# Binder substitutions against a cyanobacterial YkuD domain-containing protein

The target was a YkuD domain-containing protein from Cyanophyceae.

Target sequence: MKILLYHQHLSKSANLIEGRLLLLDSESPSIANTYIATSGLPNNQRFDCLSSPGKGSIPANNVIGNDCYLVATTPIYMPSVKGVEGNFYKINPHMVTVNGVQRGDFGIHFDANVPGSSGCVVLRTDIGWQAFEKDMKNLLTSGVKEIPLLVSYSR

Starting minibinder sequence: QETEEYQLGDDRFVITYDDDGEPPPDVTRDEDGDRVPITLERLSDDDSDEPSLYRITLLTFDR

Backbone model:
């Protein structure tokens, strides 16, 4: 199956940290593609900010239990939403609870204006974004409507 | 070496962080052609009825 893995190093001293979104193929097995990405606002990409709505990086999978996120392969077009201004690939569950605090509205989109995000996984380059959209379209054409997303952080 | 384990349908994935610093042989490249310090391997027998087990190894950037 195809699986997305988002990995980012979280550091107390970094302004903006770029991570990697990886498209894995477990059947090959192989890494089919990688994309430069980030999640969270500058200076908020820290472990102590994973419970900070609108600021922190997308919460890791261990916060939402043994289940993973699911990413839709069909985008929602959001041309008027600041920071998205284009296609938005919805992440489910769309709301999670981190240390008693609700966070949500996660998705994958291009980092259009302000570096970083309020929690979405945002792709940092046009080349990576074009490749990601092509890969999602290929999955949709093959009949795959959603794929798992794993989120893992290192220190 | 830290590990995380996830169940995805019938398959299991173990994520392992390797901080020894040596990137694996060039298996994949990112959008810029840089080596991505990650491998994906199957640990279980692929002709078994049992759930598949995979390992994802990430080279961390930790010092």
């Amino acid at each position: 199956m195809k699986i997305l893995l988002y990995h980012q190093h979280l550091s107390k001293s970094a302004n903006l940290i770029e991570g990697r979104l990886l498209l894995l193929d477990s059947e090959s097995p192989s890494i089919a593609n990688t994309y430069i990405a980030t999640s969270g606002l500058p200076n908020n990409q820290r472990f102590d900010c994973l419970s900070s709505p609108g600021k922190g990086s997308i919460p890791a999978n261990n916060v939402i239990g043994n289940d993973c996120y699911l990413v839709a392969t069909t985008p929602i077009y959001m041309p008027s939403v600041k920071g998205v201004e284009g296609n938005f690939y919805k992440i489910n569950p769309h709301m999670v609870t981190v240390n008693g605090v609700q966070r949500g509205d996660f998705g994958i989109h291009f980092d259009a204006n302000v570096p970083g995000s309020s929690g979405c996984v945002v792709l940092r380059t046009d080349i990576g974004w074009q490749a990601f959209e092509k890969d999602m379209k290929n999955l949709l054409t093959s009949g795959v409507k959603e794929i798992p997303l794993l989120v893992s952080y290192s220190r | 070496q830290e590990t995380e384990e996830y169940q995805l349908g019938d398959d299991r994935f173990v994520i392992t962080y390797d901080d020894d610093g040596e990137p694996p042989p060039d298996v994949t490249r990112d959008e810029d052609g840089d080596r991505v310090p990650i491998t994906l391997e199957r640990l279980s027998d692929d002709d078994s009825d049992e759930p598949s087990l995979y390992r994802i190894t990430l080279l961390t950037f930790d010092r």

All structures and binding outcomes below were computed, not measured.

## F13H+R42V+Y54Q

Following F13H+R42V+Y54Q, the complex showed poorer predicted binding than with the starting sequence, the initial template. Binder Phe13 had rested against target Ile3 and Ser26, Tyr54 had hydrogen-bonded to the Ser26 backbone, and Arg42 had grazed target Pro29. The variant could not be placed reliably, so its contacts were unknown. Replacing both large aromatic side chains may have loosened this patch.

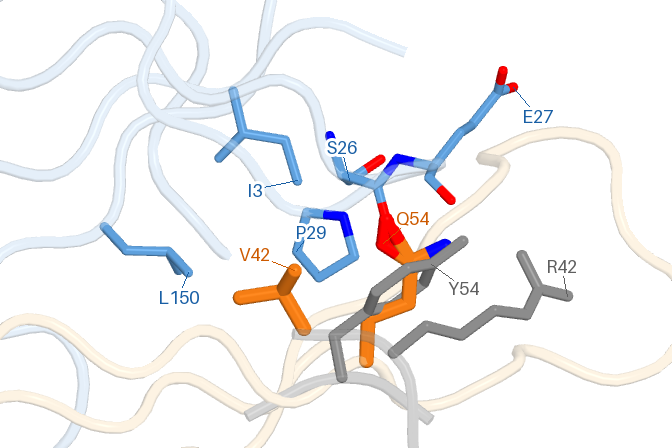
Y54Q and R42V near target Ser26, Glu27 and Pro29, with old side chains gray, new ones orange and target residues blue. These views use one predicted model apiece and draw its polar contacts as dashes; the text goes by what most predictions agree on, which may be fewer bonds.

## Y6I+F13G+R42V

Y6I+F13G+R42V was worth a look because it impaired modelled binding relative to the template. Binder Tyr6 had lain against target Asn61 and Leu150, while Phe13 covered target Ile3. No dependable complex emerged. Glycine offers no side chain and tends to destabilize strands, so both the fold and the interface may have suffered.

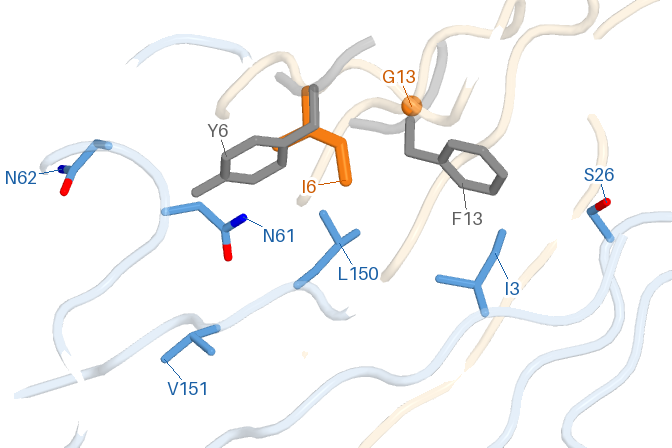
Y6I and F13G overlaid on the template's pose, near target Ile3, Ser26, Asn61 and Leu150.

## L40W+T60Y

Comparing L40W+T60Y with the template gave the predicted advantage to the template. Binder Leu40 had met the target loop at Pro29 and Ser30, and binder Thr60 had touched target Ser154. Both replacements were much bulkier and may not have fitted, although the variant's position was too uncertain to show a clash.

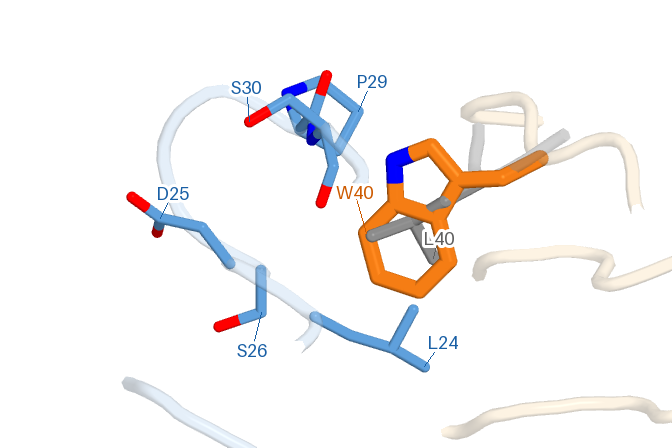
L40W beside target Leu24, Pro29 and Ser30.

## Y54H+L58Q

Predicted engagement of the target by the Y54H+L58Q variant waned, and its binding arrangement was unresolved. In the template, binder Tyr54 bonded to the target's Ser26 backbone, and binder Leu58 sat against target Leu5 and His7. Histidine may have lacked the reach of the tyrosine hydroxyl, while glutamine put a polar amide where a hydrocarbon had served.

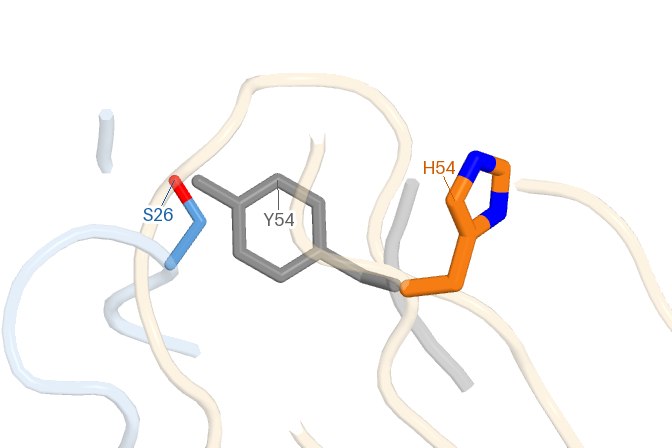
Y54H overlaid on the template's pose, beside target Ser26.

## L8A+E31D+I38L

L8A+E31D+I38L likely made a looser binder than the template, according to the prediction. Binder Leu8 had nestled among target Met1, Ile3, Cys68, Pro148 and Leu150. Binder Glu31 had hydrogen-bonded to target Thr125 and the Gly128 backbone, and binder Ile38 had met target Leu22 and Ile31. The new contacts were uncertain, but alanine plausibly underfilled the hydrophobic patch, and aspartate may have fallen short of glutamate's partners.

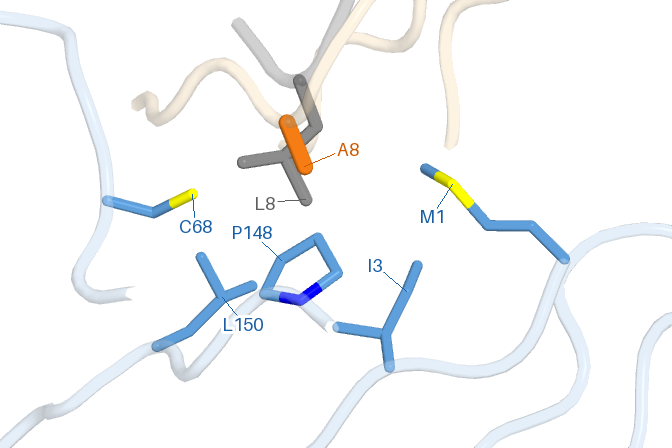
L8A among target Met1, Ile3, Cys68, Pro148 and Leu150.

## F13T+E41M

Following F13T+E41M, predicted binding was about unchanged, and the template stayed. Binder Thr13 touched target Leu150 instead of Ile3 and Ser26, while Met41, like the glutamate before it, only brushed target Pro29. New contacts elsewhere, including a hydrogen bond from binder Arg42 to the target's Glu27 backbone, may have compensated. An aromatic ring at position 13 thus appeared dispensable here, perhaps because threonine suits a strand well.

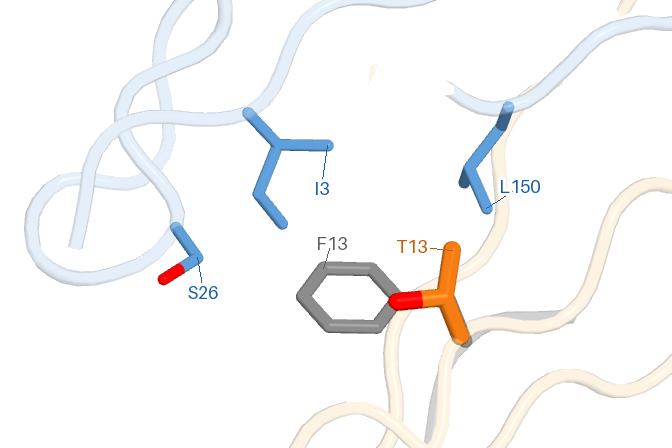
F13T near target Ile3, Ser26 and Leu150.

## Y6H+L8I

Y6H+L8I merited a look because it greatly improved predicted binding, and this design became the template. Binder His6 kept tyrosine's contacts with target Asn61 and Leu150 and added a hydrogen bond to the backbone of target Asp67. Binder Ile8 gave up target Cys68 but held Met1, Ile3, Pro148 and Leu150.

Between the substitutions, binder Gln7 gained a backbone hydrogen bond to Asp67. The smaller polar ring and the strand-favoring isoleucine may together have seated the first strand better, though neither was tested alone.

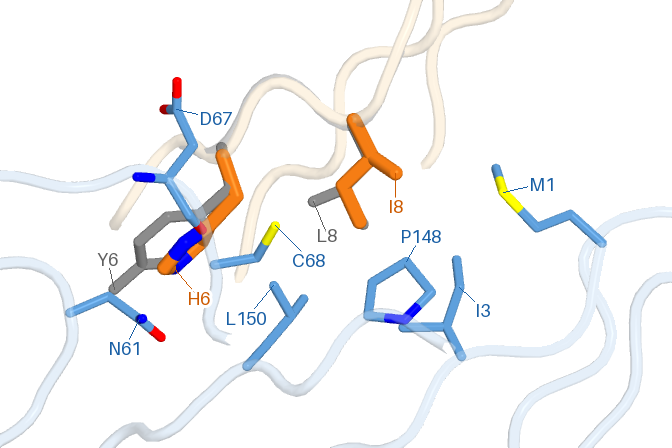
Y6H and L8I with target Met1, Ile3, Asn61, Asp67, Pro148 and Leu150.

## Y17K+I38E+L40V

Between Y17K+I38E+L40V and the new template, the computed advantage lay with the template. Binder Lys17 still hydrogen-bonded to target Ser152 and reached the Tyr153 backbone, but lost tyrosine's contacts with His7 and Ser154. Binder Glu38 gave up target Ile31 and formed a salt bridge with target Arg20, while binder Asp30 lost its own bridge to that arginine. Binder Val40 touched more of the target around Pro29. Trading salt bridges probably did little to offset the lost packing.

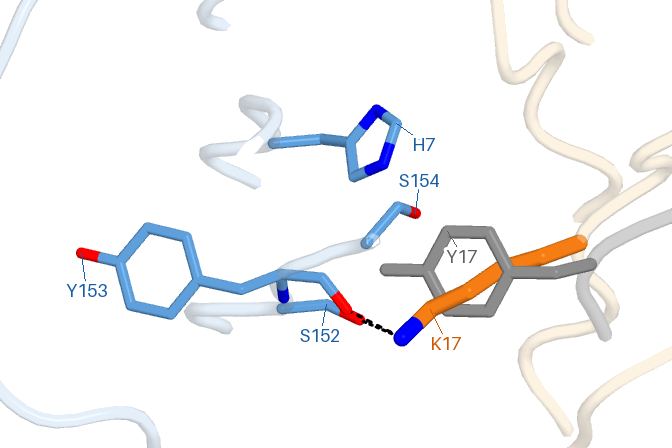
Y17K beside target His7, Ser152, Tyr153 and Ser154.

## I8F+Y17M

Modelled engagement by the I8F+Y17M variant waned sharply. Binder Phe8 reached target Leu70 but left Ile3 and Leu150. Binder Met17 kept only target Ser154, losing His7 and the hydrogen bonds to Ser152. The bonds from binder His6 and Gln7 to target Asp67 also vanished, suggesting that the large ring may have displaced the first strand.

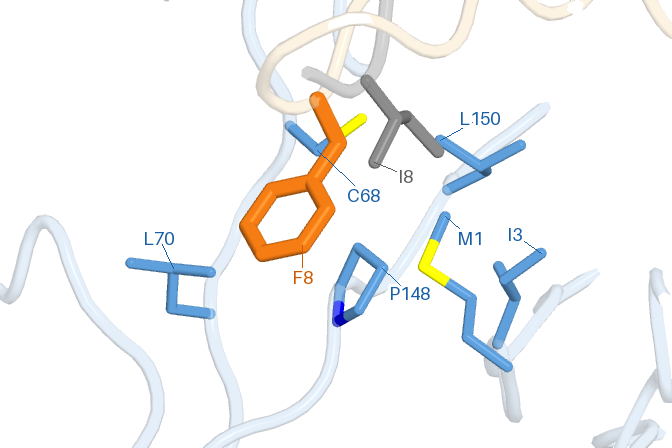
I8F among target Met1, Ile3, Leu70, Pro148 and Leu150.

## L40D+F61M+D62Y

L40D+F61M+D62Y was predicted to make a far looser binder than the template, with no trustworthy placement. Binder Leu40 had leaned on target Pro29, whereas Phe61 and Asp62 had no lasting target contact. Aspartate is a poor partner for proline's nonpolar ring and a poor strand former, making L40D a plausible but unproven cause.

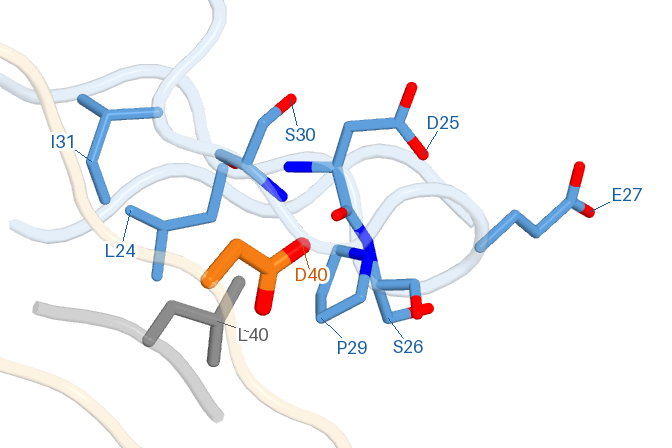
L40D overlaid on the template's pose, near target Glu27, Pro29, Ser30 and Ile31.

## I8V+E31D+L58I

Following I8V+E31D+L58I, the complex showed impaired predicted binding. Binder Val8 retained target Met1 and Pro148 but no longer reached Ile3 or Leu150. Binder Glu31 had hydrogen-bonded to target Thr125 and the Ile36 backbone, whereas Asp31 merely skimmed target Ile17. Binder Ile58 preserved the contact with target His7, but Asp30 lost its salt bridge. Shortening positions 8 and 31 by a carbon each seemed the likeliest explanation.

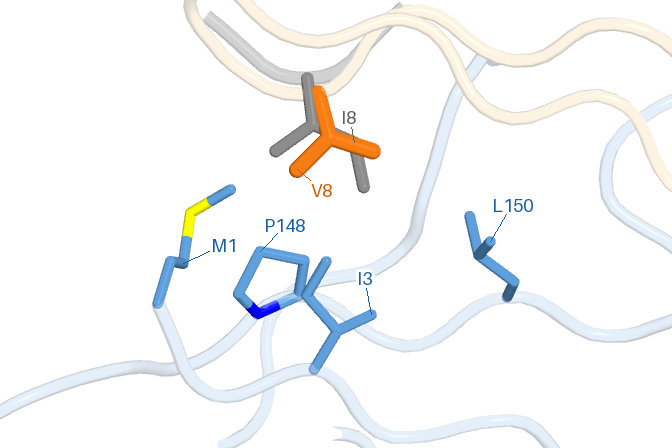
I8V among target Met1, Ile3, Pro148 and Leu150.

## H6I+R63T

H6I+R63T deserved a look because it severely impaired computed binding. Binder Arg63 had made no persistent target contact, but His6 had bonded to the target's Asp67 backbone. Although the variant's geometry was unresolved, an isoleucine side chain cannot make that bond. Since Y6I had also appeared in a lower-ranked design, position 6 may prefer a flat ring with a polar group.

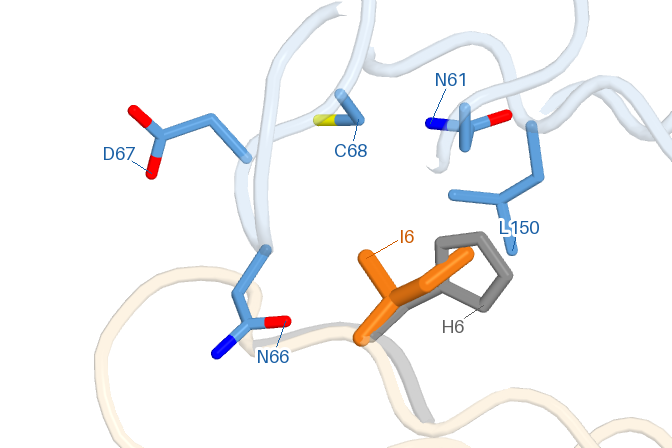
H6I near target Asn61, Asp67 and Leu150.

## E4D+D11E

Setting E4D+D11E against the template gave the template a large predicted advantage. Binder Asp4 kept the hydrogen bond to target Ser152, and binder Glu11 drew closer to target Met1 and bonded to Ser26. Elsewhere some contacts formed and others, such as binder Thr28 with target Ile31, disappeared. These shifts did not explain so large a drop.

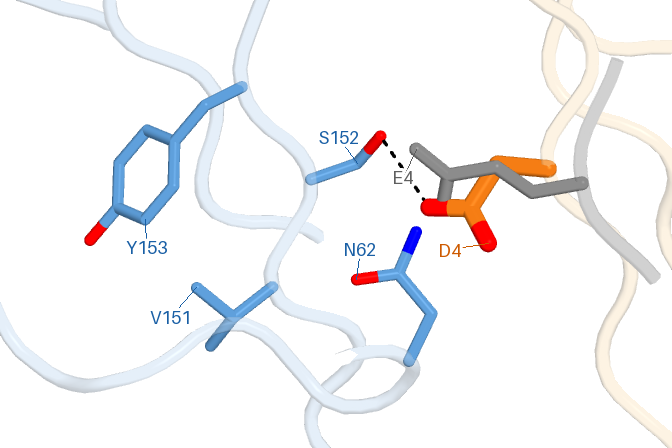
E4D beside target Asn62, Val151, Ser152 and Tyr153.

## E5P+D30N+V36A

Predicted engagement by the E5P+D30N+V36A variant fell steeply, leaving no reliable bound structure. Binder Asp30 and Val36 had both contacted target Arg20, the former through a salt bridge, while binder Glu5 had only grazed target Asp67. Asparagine removed the charge, alanine trimmed the nonpolar surface, and proline could have distorted the first strand. Any of these might have contributed.

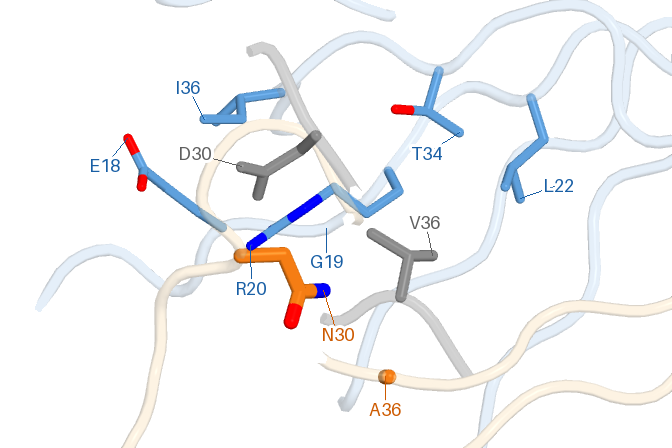
D30N and V36A overlaid on the template's pose, near target Arg20, Leu22, Thr34 and Ile36.

## I8D+Y54S

I8D+Y54S was expected to yield a much looser binder than the template. Binder Ile8 had covered the hydrophobic patch around target Ile3 and Leu150, and Tyr54 had reached the target's Ser26 backbone. The replacements could not be located with confidence. Burying a carboxylate among nonpolar groups is generally costly, and serine was probably too short to stand in for tyrosine.

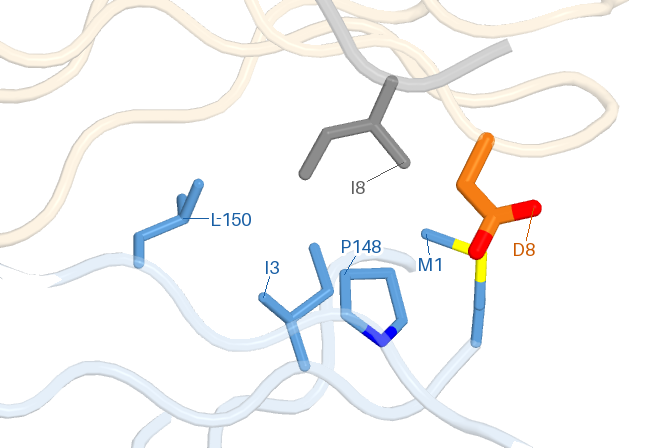
I8D among target Met1, Ile3, Pro148 and Leu150.

## I56K+R63F

Following I56K+R63F, modelled binding was greatly impaired, and the binder's orientation was uncertain. Binder Ile56 had made a hydrophobic contact with target Leu24, while Arg63 had no regular partner on the target. A charge beside Leu24 offered the simpler explanation, though an effect of the terminal phenylalanine could not be excluded.

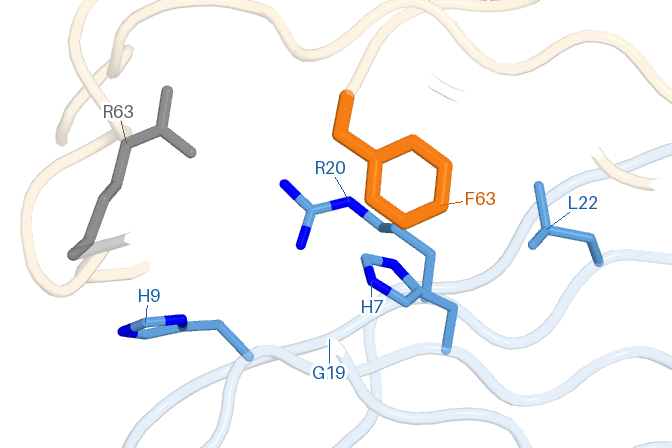
R63F overlaid on the template's pose, with target His7, His9, Arg20 and Leu22.

## T28L+L58I+T60S

T28L+L58I+T60S was worth a look because it improved predicted binding, and this design became the template. Binder Leu28 kept threonine's contact with target Ile31 and extended to Thr34. Binder Ile58 still met target His7, and Ser60 lost a marginal contact with target Ser154. The longer nonpolar side chain at position 28 was the most visible gain, but no variant isolated it.

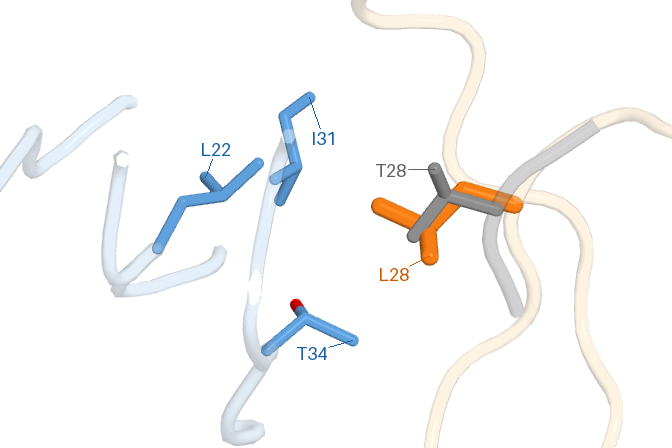
T28L beside target Leu22, Ile31 and Thr34.

## L28A+E31A

For L28A+E31A versus the updated template, the predicted advantage went to the template. Binder Ala28 still touched target Ile31 but not Thr34. Binder Ala31 lost glutamate's hold on target Tyr35, Ile36 and Thr125, including its hydrogen bonds. The neighboring binder residues Asp30 and Asp32 also left Ile36, suggesting that the longer side chains had helped hold this loop against the target.

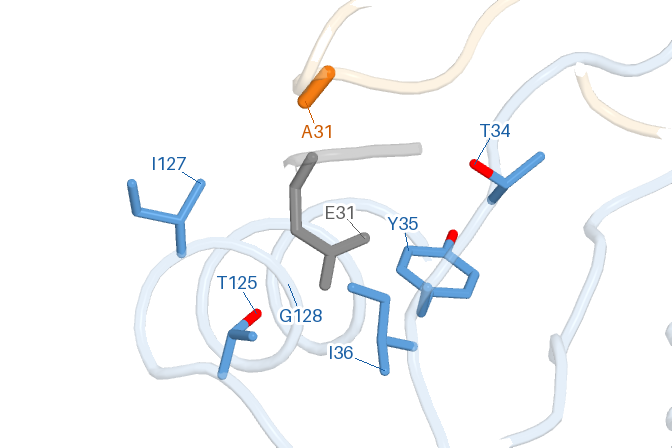
E31A near target Tyr35, Ile36 and Thr125.

## Y6H+L8I+T28L+L58I+T60S

The best design overall carried Y6H+L8I+T28L+L58I+T60S. Its predicted binding was far better than that of the start, and its interface was modelled with confidence.

Final sequence: QETEEHQIGDDRFVITYDDDGEPPPDVLRDEDGDRVPITLERLSDDDSDEPSLYRITILSFDR

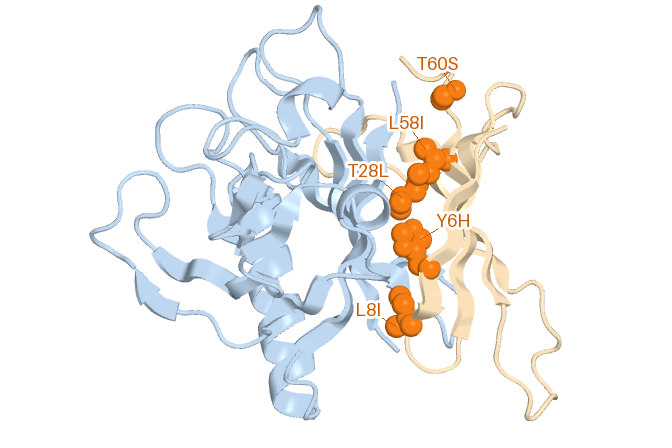
The whole final complex, with the target pale blue, the binder pale orange and the side chains that differ from the start as orange spheres.

## What the predictions favored

Because substitutions always came in groups, preferences at single positions remained inferences. On the binder's first strand, the predictions favored histidine at position 6, bonding to the target's Asp67 backbone, together with isoleucine at position 8 against target Met1, Ile3, Pro148 and Leu150. Designs with a smaller, aromatic or charged residue at position 8, or isoleucine at position 6, all ranked lower.

In the binder's loop, they favored a nonpolar Leu28 across target Ile31 and Thr34, an acidic Asp30 beside target Arg20, and the full length of Glu31 to reach target Thr125 and the Ile36 backbone. Tyrosines at binder positions 17 and 54 combined packing with hydrogen bonds around target Ser152 and Ser26, respectively. Aliphatic side chains at binder positions 38, 40, 56 and 58 covered target Leu22, Pro29, Leu24 and His7. Binder positions 13 and 41 tolerated threonine and methionine together.

The predictions argued against charging the aliphatic positions, shortening Glu31, replacing the tyrosines at 17 and 54, or putting glycine or proline into the contacting strands.